# Tuning a nanobody against galactoside O-acetyltransferase

The nanobody covers a surface of galactoside O-acetyltransferase from Erysipelotrichales made of a helix with acidic and greasy side chains, the following loop and a short strand. All structures and outcomes here come from computer prediction, and real binding may differ.

Target: MNIFERLKSGEAIHMRKDKAYQTTALAEMNRCRKLCFTINHSEPDNDLLGSLEQELFSQSMSFSSYFTPPFQVDFGCQMTIGEHVFANHGLICMSAGGITLEAGVMLGPNVSLLTVNHDFNDLQIICCKPTVIKKGAWLGANVTVLPVLRFMKARLLAAAA

Starting nanobody: QVQLVETGGGLVQPGGSLRLSCAASGFTFSKSILGWARQVPGKGLEWVSYISIRDFTRYQDSVKGRFTISRDNAKSTVYLQMNSLKPEDTAVYYCATFKFDIPGPLELDSWGQGTQVTVSS

In silico complex, binder last:
């Protein structure tokens, strides 16, 4: 299995010792950091921003979907974004464990989607779990989604209390 | 004023190859999303491939691995190299520009007259 499949599987990965993490995964994080910087500092030209987001997510983002800058995604290749998905500004994706946004998902401003857990006894070890936001779900402003949560179609979460 | 002129179509046997070319004018080529759409007989217009303003490419699943899109900004020309052609690739192929209608989808914007590609024994 490649490093991205291993991350999605929840395999314990030592970030400093795993050779594939140190090379391939960090290269992907760096690619995404550069693309997000460019997106977040670009003029709001639809064709430029749309093209940059397609480059960030490759074929994993539907043409009908869009994240409003600014946003940050750590692992663009670990995102799956269905048709008619819209995220308002301020999205944070720690996507090493895989994030799936099914068709029609709407994300309010400043939502955080997390997939990474650190080992309690060694913080350099991560165990990831995928996050799936189910078809038609609508997440309100400032919602933080922890690993392993699933959201059903057309459900709305209140802002975190 | 936008002009897109396709060439390179023709009759080819299954497994053969063709290279389509599209000469473009009337717009800023290097800042445009270019691509190809096709009209299959008895079906609607479908996208085939595009190349972004940053030269990122995407392909319809049915042509992935067989077709390659490229462009030459200095010549304002976009190409489609079509290999391992199948009878189901028979269509009129249109060179096209695409636009993102944010928050909506990527849409076909302008297109040329088309060039016929026929894959038959």
């Amino acid at each position: 299995m490649n490093i991205f499949e291993r991350l999605k599987s929840g395999e314990a990965i030592h970030m400093r010792k795993d050779k594939a993490y140190q090379t391939t995964a960090l290269a992907e994080m760096n690619r995404c950091r550069k693309l997000c910087f460019t997106i977040n500092h670009s003029e709001p030209d639809n064709d430029l921003l749309g093209s940059l987001e397609q480059e960030l997510f490759s074929q994993s983002m539907s043409f009908s979907s869009y994240f409003t800058p600014p946003f940050q995604v750590d692992f663009g290749c670990q995102m799956t974004i269905g048709e008619h998905v819209f995220a308002n500004h301020g999205l944070i994706c720690m996507s090493a464990g895989g994030i799936t946004l099914e068709a029609g998902v709407m994300l309010g401003p400043n939502v955080s989607l997390l997939t990474v857990n650190h080992d309690f006894n060694d913080l350099q070890i991560i165990c990831c779990k995928p996050t799936v936001i189910k078809k038609g779900a609508w997440l309100g402003a400032n919602v933080t989604v922890l690993p392993v949560l699933r959201f059903m179609k057309a459900r709305l979460l209140a802002a975190a209390a | 004023q936008v002009q897109l002129v396709e060439t390179g179509g023709g009759l080819v046997q299954p497994g053969g190859s063709l290279r389509l070319s599209c000469a473009a004018s009337g717009f800023t080529f290097s800042k445009s999303i270019l691509g190809w759409a096709r009209q299959v007989p008895g079906k609607g217009l479908e996208w085939v491939s595009y190349i972004s303003i940053r030269d990122f490419t995407r392909y319809q699943d049915s042509v992935k691995g067989r077709f390659t899109i490229s462009r030459d900004n200095a010549k304002s020309t976009v190409y489609l190299q079509m290999n391992s052609l199948k009878p189901e690739d028979t269509a009129v192929y249109y060179c096209a520009t695409f636009k993102f209608d944010i928050p909506g989808p990527l849409e076909l914007d302008s297109w040329g007259q088309g060039t016929q590609v026929t894959v038959s024994s």

Numbering runs sequentially along each chain, without an antibody scheme. Each design makes swaps in the parent sequence, the best nanobody so far, and is compared with it.

## The binding loops CDR2 and CDR3

What happens when CDR3 takes K99N, I102K and P105I together?

Prediction: The design ranks far lower. In the parent, binder Lys99 forms a salt bridge with target Asp47, Ile102 rests against target Asn46 and Tyr66, and Pro105 meets target Ser64. Neutral asparagine cannot keep that charge pairing, but the variant has no reliable placement, and no swap can be singled out.

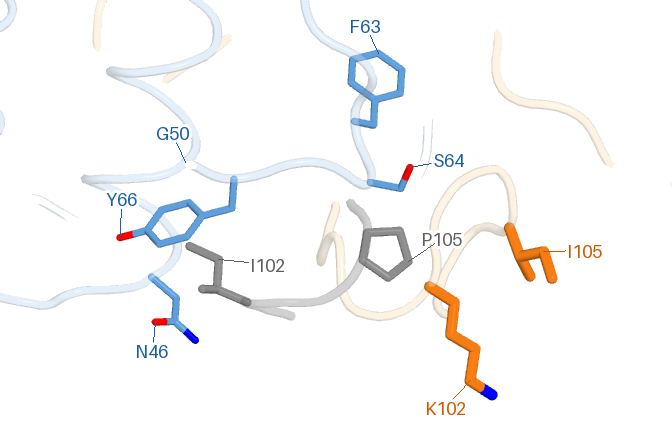
I102K and P105I, overlaid on the parent's pose near target Asn46, Ser64 and Tyr66, with old side chains gray, new ones orange and target residues blue. Only one of the repeated predictions is pictured each time, with dashes for its possible hydrogen bonds; the description keeps to bonds found in a majority of the models.

How does R58M in CDR2 fare?

Prediction: It comes out far behind. Binder Arg58 hydrogen-bonds to target Gln54 and the Met61 backbone while lying against Gln59 and Phe63. Methionine's side chain cannot donate those bonds, which may matter in this parent.

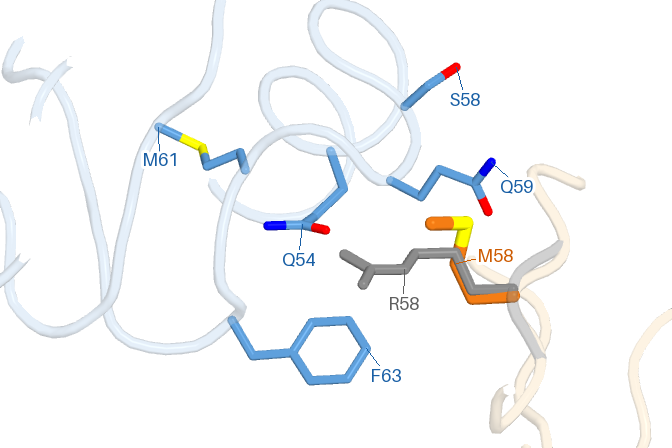
R58M, overlaid on the parent's pose near target Gln54, Gln59, Met61 and Phe63.

What about I53T, F98S and F100N, spanning both loops?

Prediction: Together they are expected to diminish binding sharply. Binder Ile53 touches target Leu48, Phe98 grazes target Asp47, and Phe100 covers target Asp47, Gly50 and Gln54. Each swap trades a hydrophobic side chain for a smaller polar one, plausibly thinning the contact with the helix.

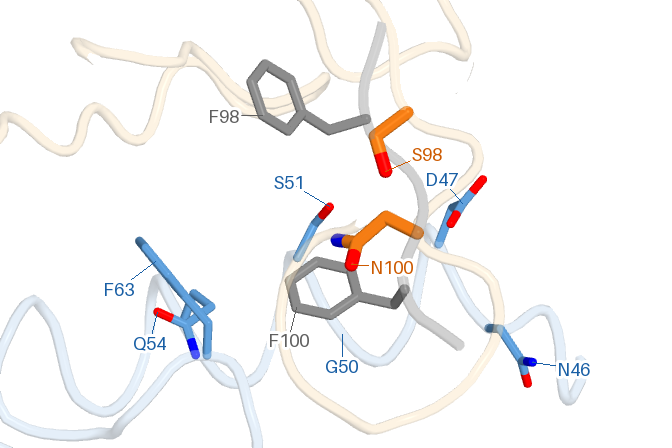
F98S and F100N, overlaid on the parent's pose near target Asp47, Gly50 and Gln54.

What does R54F do in CDR2?

Prediction: This design ranks much lower. Binder Arg54 lies along target Leu52 and forms a salt bridge with Glu55. A phenyl ring could suit the leucine but offers the glutamate no charge, a likely reason for the drop.

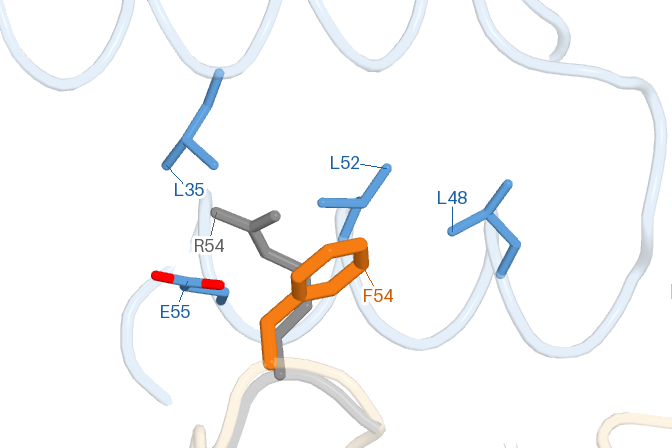
R54F beside target Leu48, Leu52 and Glu55.

And F100S by itself?

Prediction: It falls far behind. Target Gly50 has no side chain, leaving room on the helix for the ring of binder Phe100. Serine could keep this position's backbone hydrogen bond to target Asp47, so the missing ring is the likelier cause.

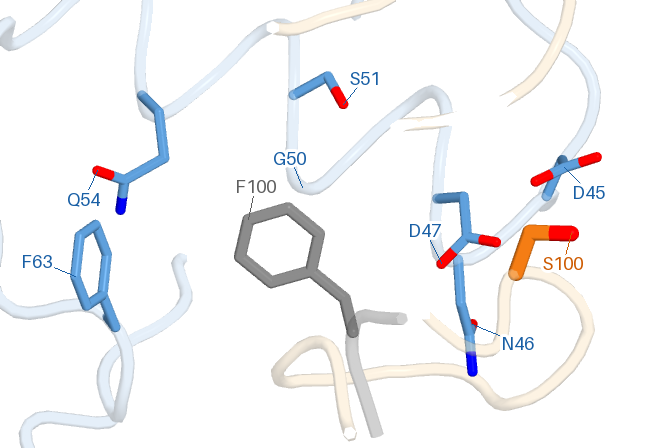
F100S, overlaid on the parent's pose near target Asp47, Gly50 and Gln54.

How does CDR3 respond to I102G?

Prediction: The swap is expected to diminish binding. Glycine removes the side chain that reaches target Asn46 and Tyr66, and may also loosen the loop.

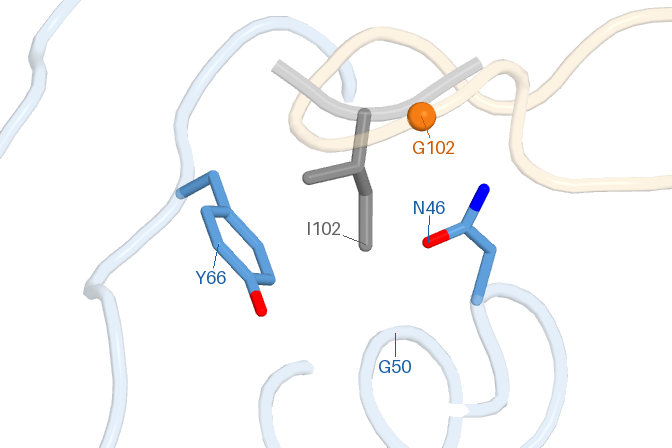
I102G beside target Asn46, Gly50 and Tyr66.

What follows from combining F56R, F98I and I102T?

Prediction: The combination ranks far lower. Binder Phe56 in CDR2 lies across target Gln54, Glu55 and Ser58. Its ring is lost, while binder positions 98, near target Asp47, and 102, near target Tyr66, both shrink. Their separate effects are unresolved.

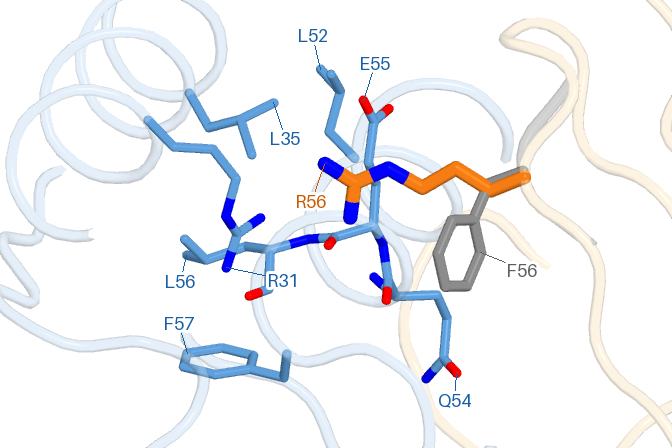
F56R, overlaid on the parent's pose near target Gln54 and Glu55.

What does F56R do alone?

Prediction: It too comes out far behind, so this swap suffices for a large loss. Arginine might seem a natural partner for target Glu55, but the model cannot dock the variant convincingly. The spot seems to prefer a flat hydrophobic ring.

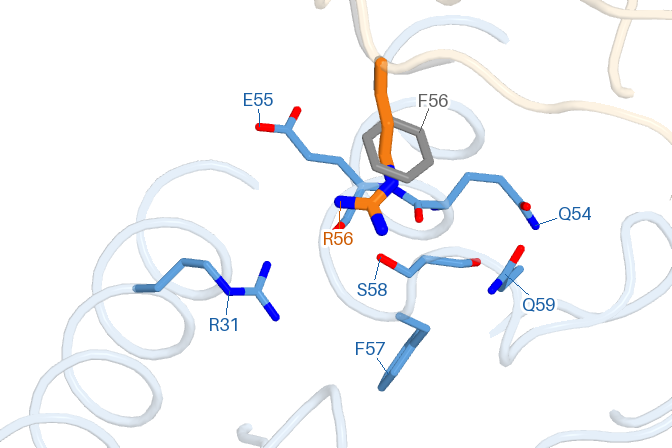
F56R, overlaid on the parent's pose near target Gln54, Glu55 and Ser58.

## Around the target's loop and the end of its helix

Where does L106N in CDR3 leave the design?

Prediction: It ranks far below the parent. Binder Leu106 presses against target Phe63, and their backbones share a hydrogen bond. Asparagine is similar in size but polar, probably a poor companion for that ring.

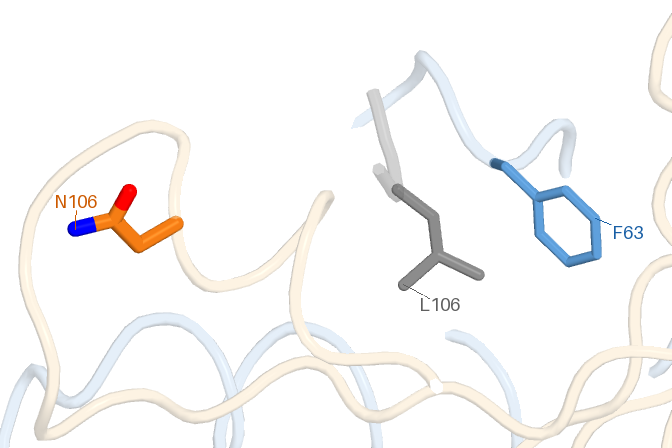
L106N, overlaid on the parent's pose near target Phe63.

What comes of S52I in CDR2?

Prediction: A steep loss of binding is expected. Binder Ser52 only brushes target Ser51, so lost contacts explain little. Branched isoleucine may crowd the helix or distort CDR2.

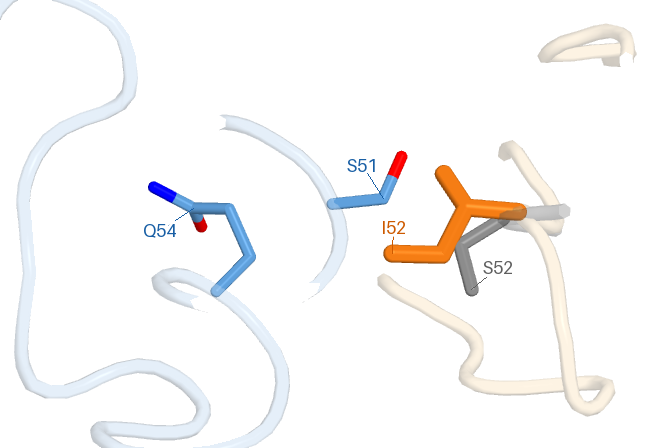
S52I, overlaid on the parent's pose near target Ser51 and Gln54.

How does F56I compare with the parent?

Prediction: It comes out behind, though less severely than arginine. Isoleucine keeps the position hydrophobic but presumably cannot spread over target Gln54, Glu55 and Ser58 as the ring does.

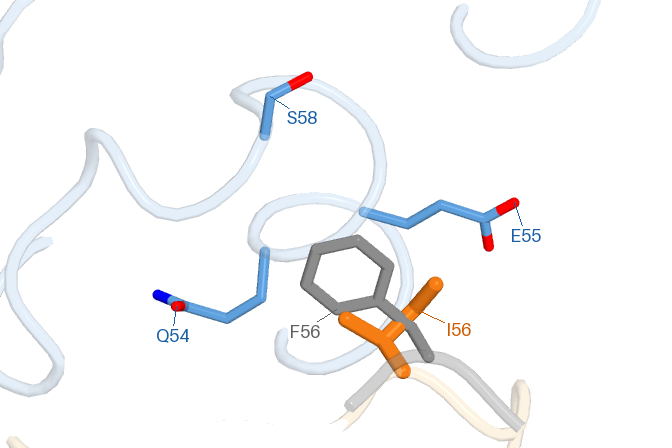
F56I beside target Gln54, Glu55 and Ser58.

What is the effect of P105G in CDR3?

Prediction: The design ranks higher and becomes the parent sequence. Binder Pro105 sat against target Ser64, whereas glycine only skims Ser64 and Phe63. Contacts do not explain the gain; a freer backbone may help the loop settle.

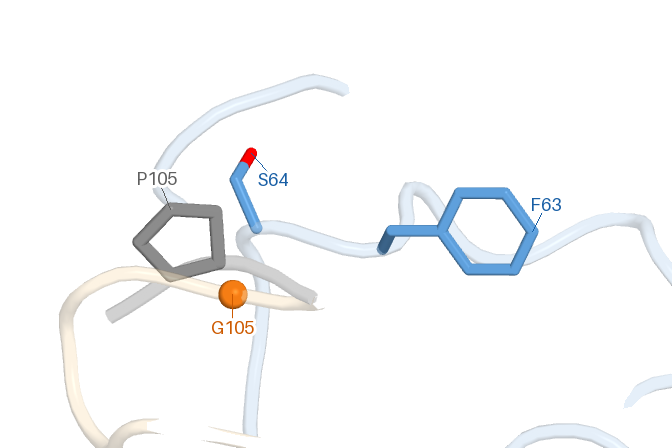
P105G beside target Phe63 and Ser64.

## From the target's helix to its strand

With Gly105 in place, what do R58M, I102R and E107R do?

Prediction: They are expected to boost binding greatly, and all enter the parent sequence. Binder Arg102 keeps isoleucine's contacts with target Asn46 and Tyr66, and adds contact with Leu49, a salt bridge to Glu53 and a hydrogen bond to the Phe67 backbone. Binder Met58 gives up arginine's hydrogen bonds but lies against target Gln54, Gln59 and Phe63. Binder position 107 makes no lasting contact before or after.

Nearby, the backbone bond to target Gln59 passes from binder Thr57 to Tyr59. Binder Phe100 gains target Ser51 and Phe63, while binder Phe56 leaves target Gln54 and Gln59.

Arg102 is an appealing explanation, but it is never tested alone. R58M ranked far lower by itself, so its effect evidently depends on context or is outweighed here.

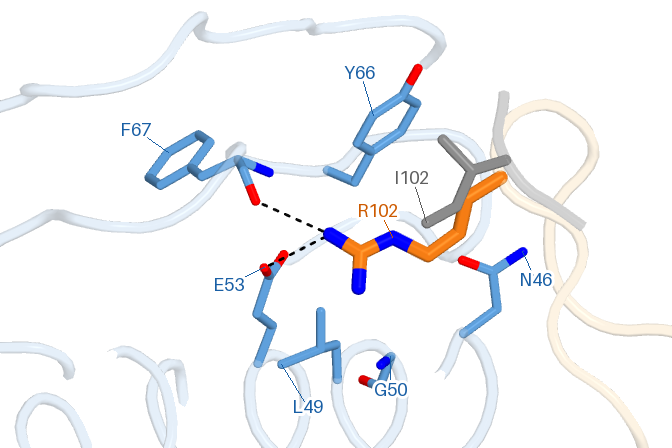
I102R beside target Asn46, Leu49, Glu53, Tyr66 and Phe67.

What happens with I53M, F56K and R102K?

Prediction: The design drops far behind. In this parent, binder Ile53 grazes target Leu48 and binder Phe56 touches target Glu55. Lysine at 102 keeps the charge but lacks arginine's broad hydrogen-bonding tip for bridging target Glu53 and Phe67. Losing the ring at 56 could equally be responsible.

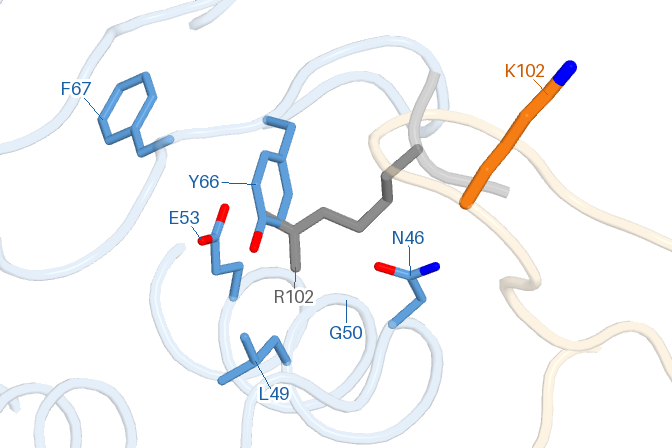
R102K beside target Glu53, Tyr66 and Phe67.

How does Y50S in CDR2 turn out?

Prediction: It comes out ahead and is kept. Binder Tyr50 touched target Phe63, while serine makes no persistent contact. Binder Phe56 regains target Gln54 and Ser58, and binder Phe100 shifts from target Ser51 and Gln54 to Asn46. Removing bulk may let these neighbors seat better.

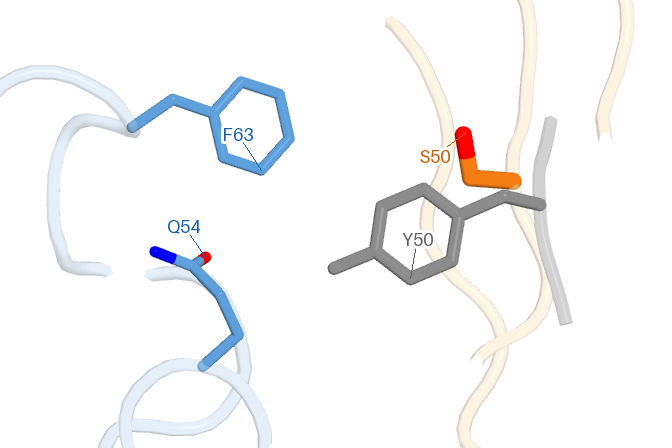
Y50S beside target Gln54 and Phe63.

## The interface as a whole

The best design carries Y50S, R58M, I102R, P105G and E107R. It ranks far above the start, with a confidently predicted interface.

Final nanobody: QVQLVETGGGLVQPGGSLRLSCAASGFTFSKSILGWARQVPGKGLEWVSSISIRDFTMYQDSVKGRFTISRDNAKSTVYLQMNSLKPEDTAVYYCATFKFDRPGGLRLDSWGQGTQVTVSS

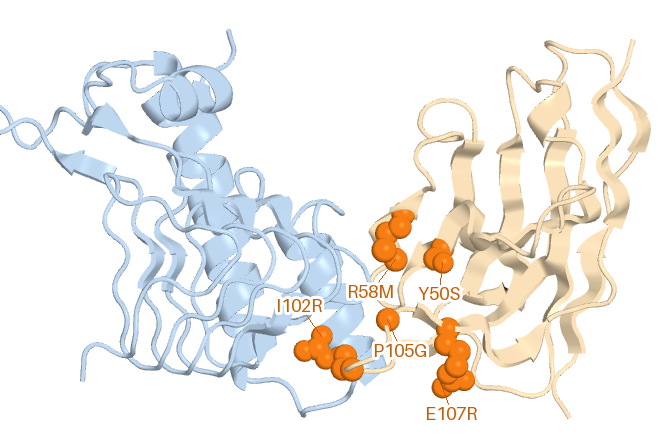
The final complex, with the target pale blue, the binder pale orange and side chains that differ from the start as orange spheres.

The predictions favor positive charges facing the target helix's acids: binder Arg54 at Glu55 and, judging only from combined swaps, Lys99 at Asp47 and Arg102 at Glu53, within reach of the strand. They favor aromatic rings at binder positions 56 and 100, lying against that helix. Target Phe63 is modelled with hydrophobic neighbors, notably binder Leu106, joined by Trp47, Met58 and Phe100.

Small residues are favored at binder positions 50, 52 and 105, even at the cost of a contact. The predictions argue against giving up the rings at 56 and 100, removing the charge at 54, stripping the side chain at 102, making 106 polar, or introducing Met58 alone into the starting nanobody.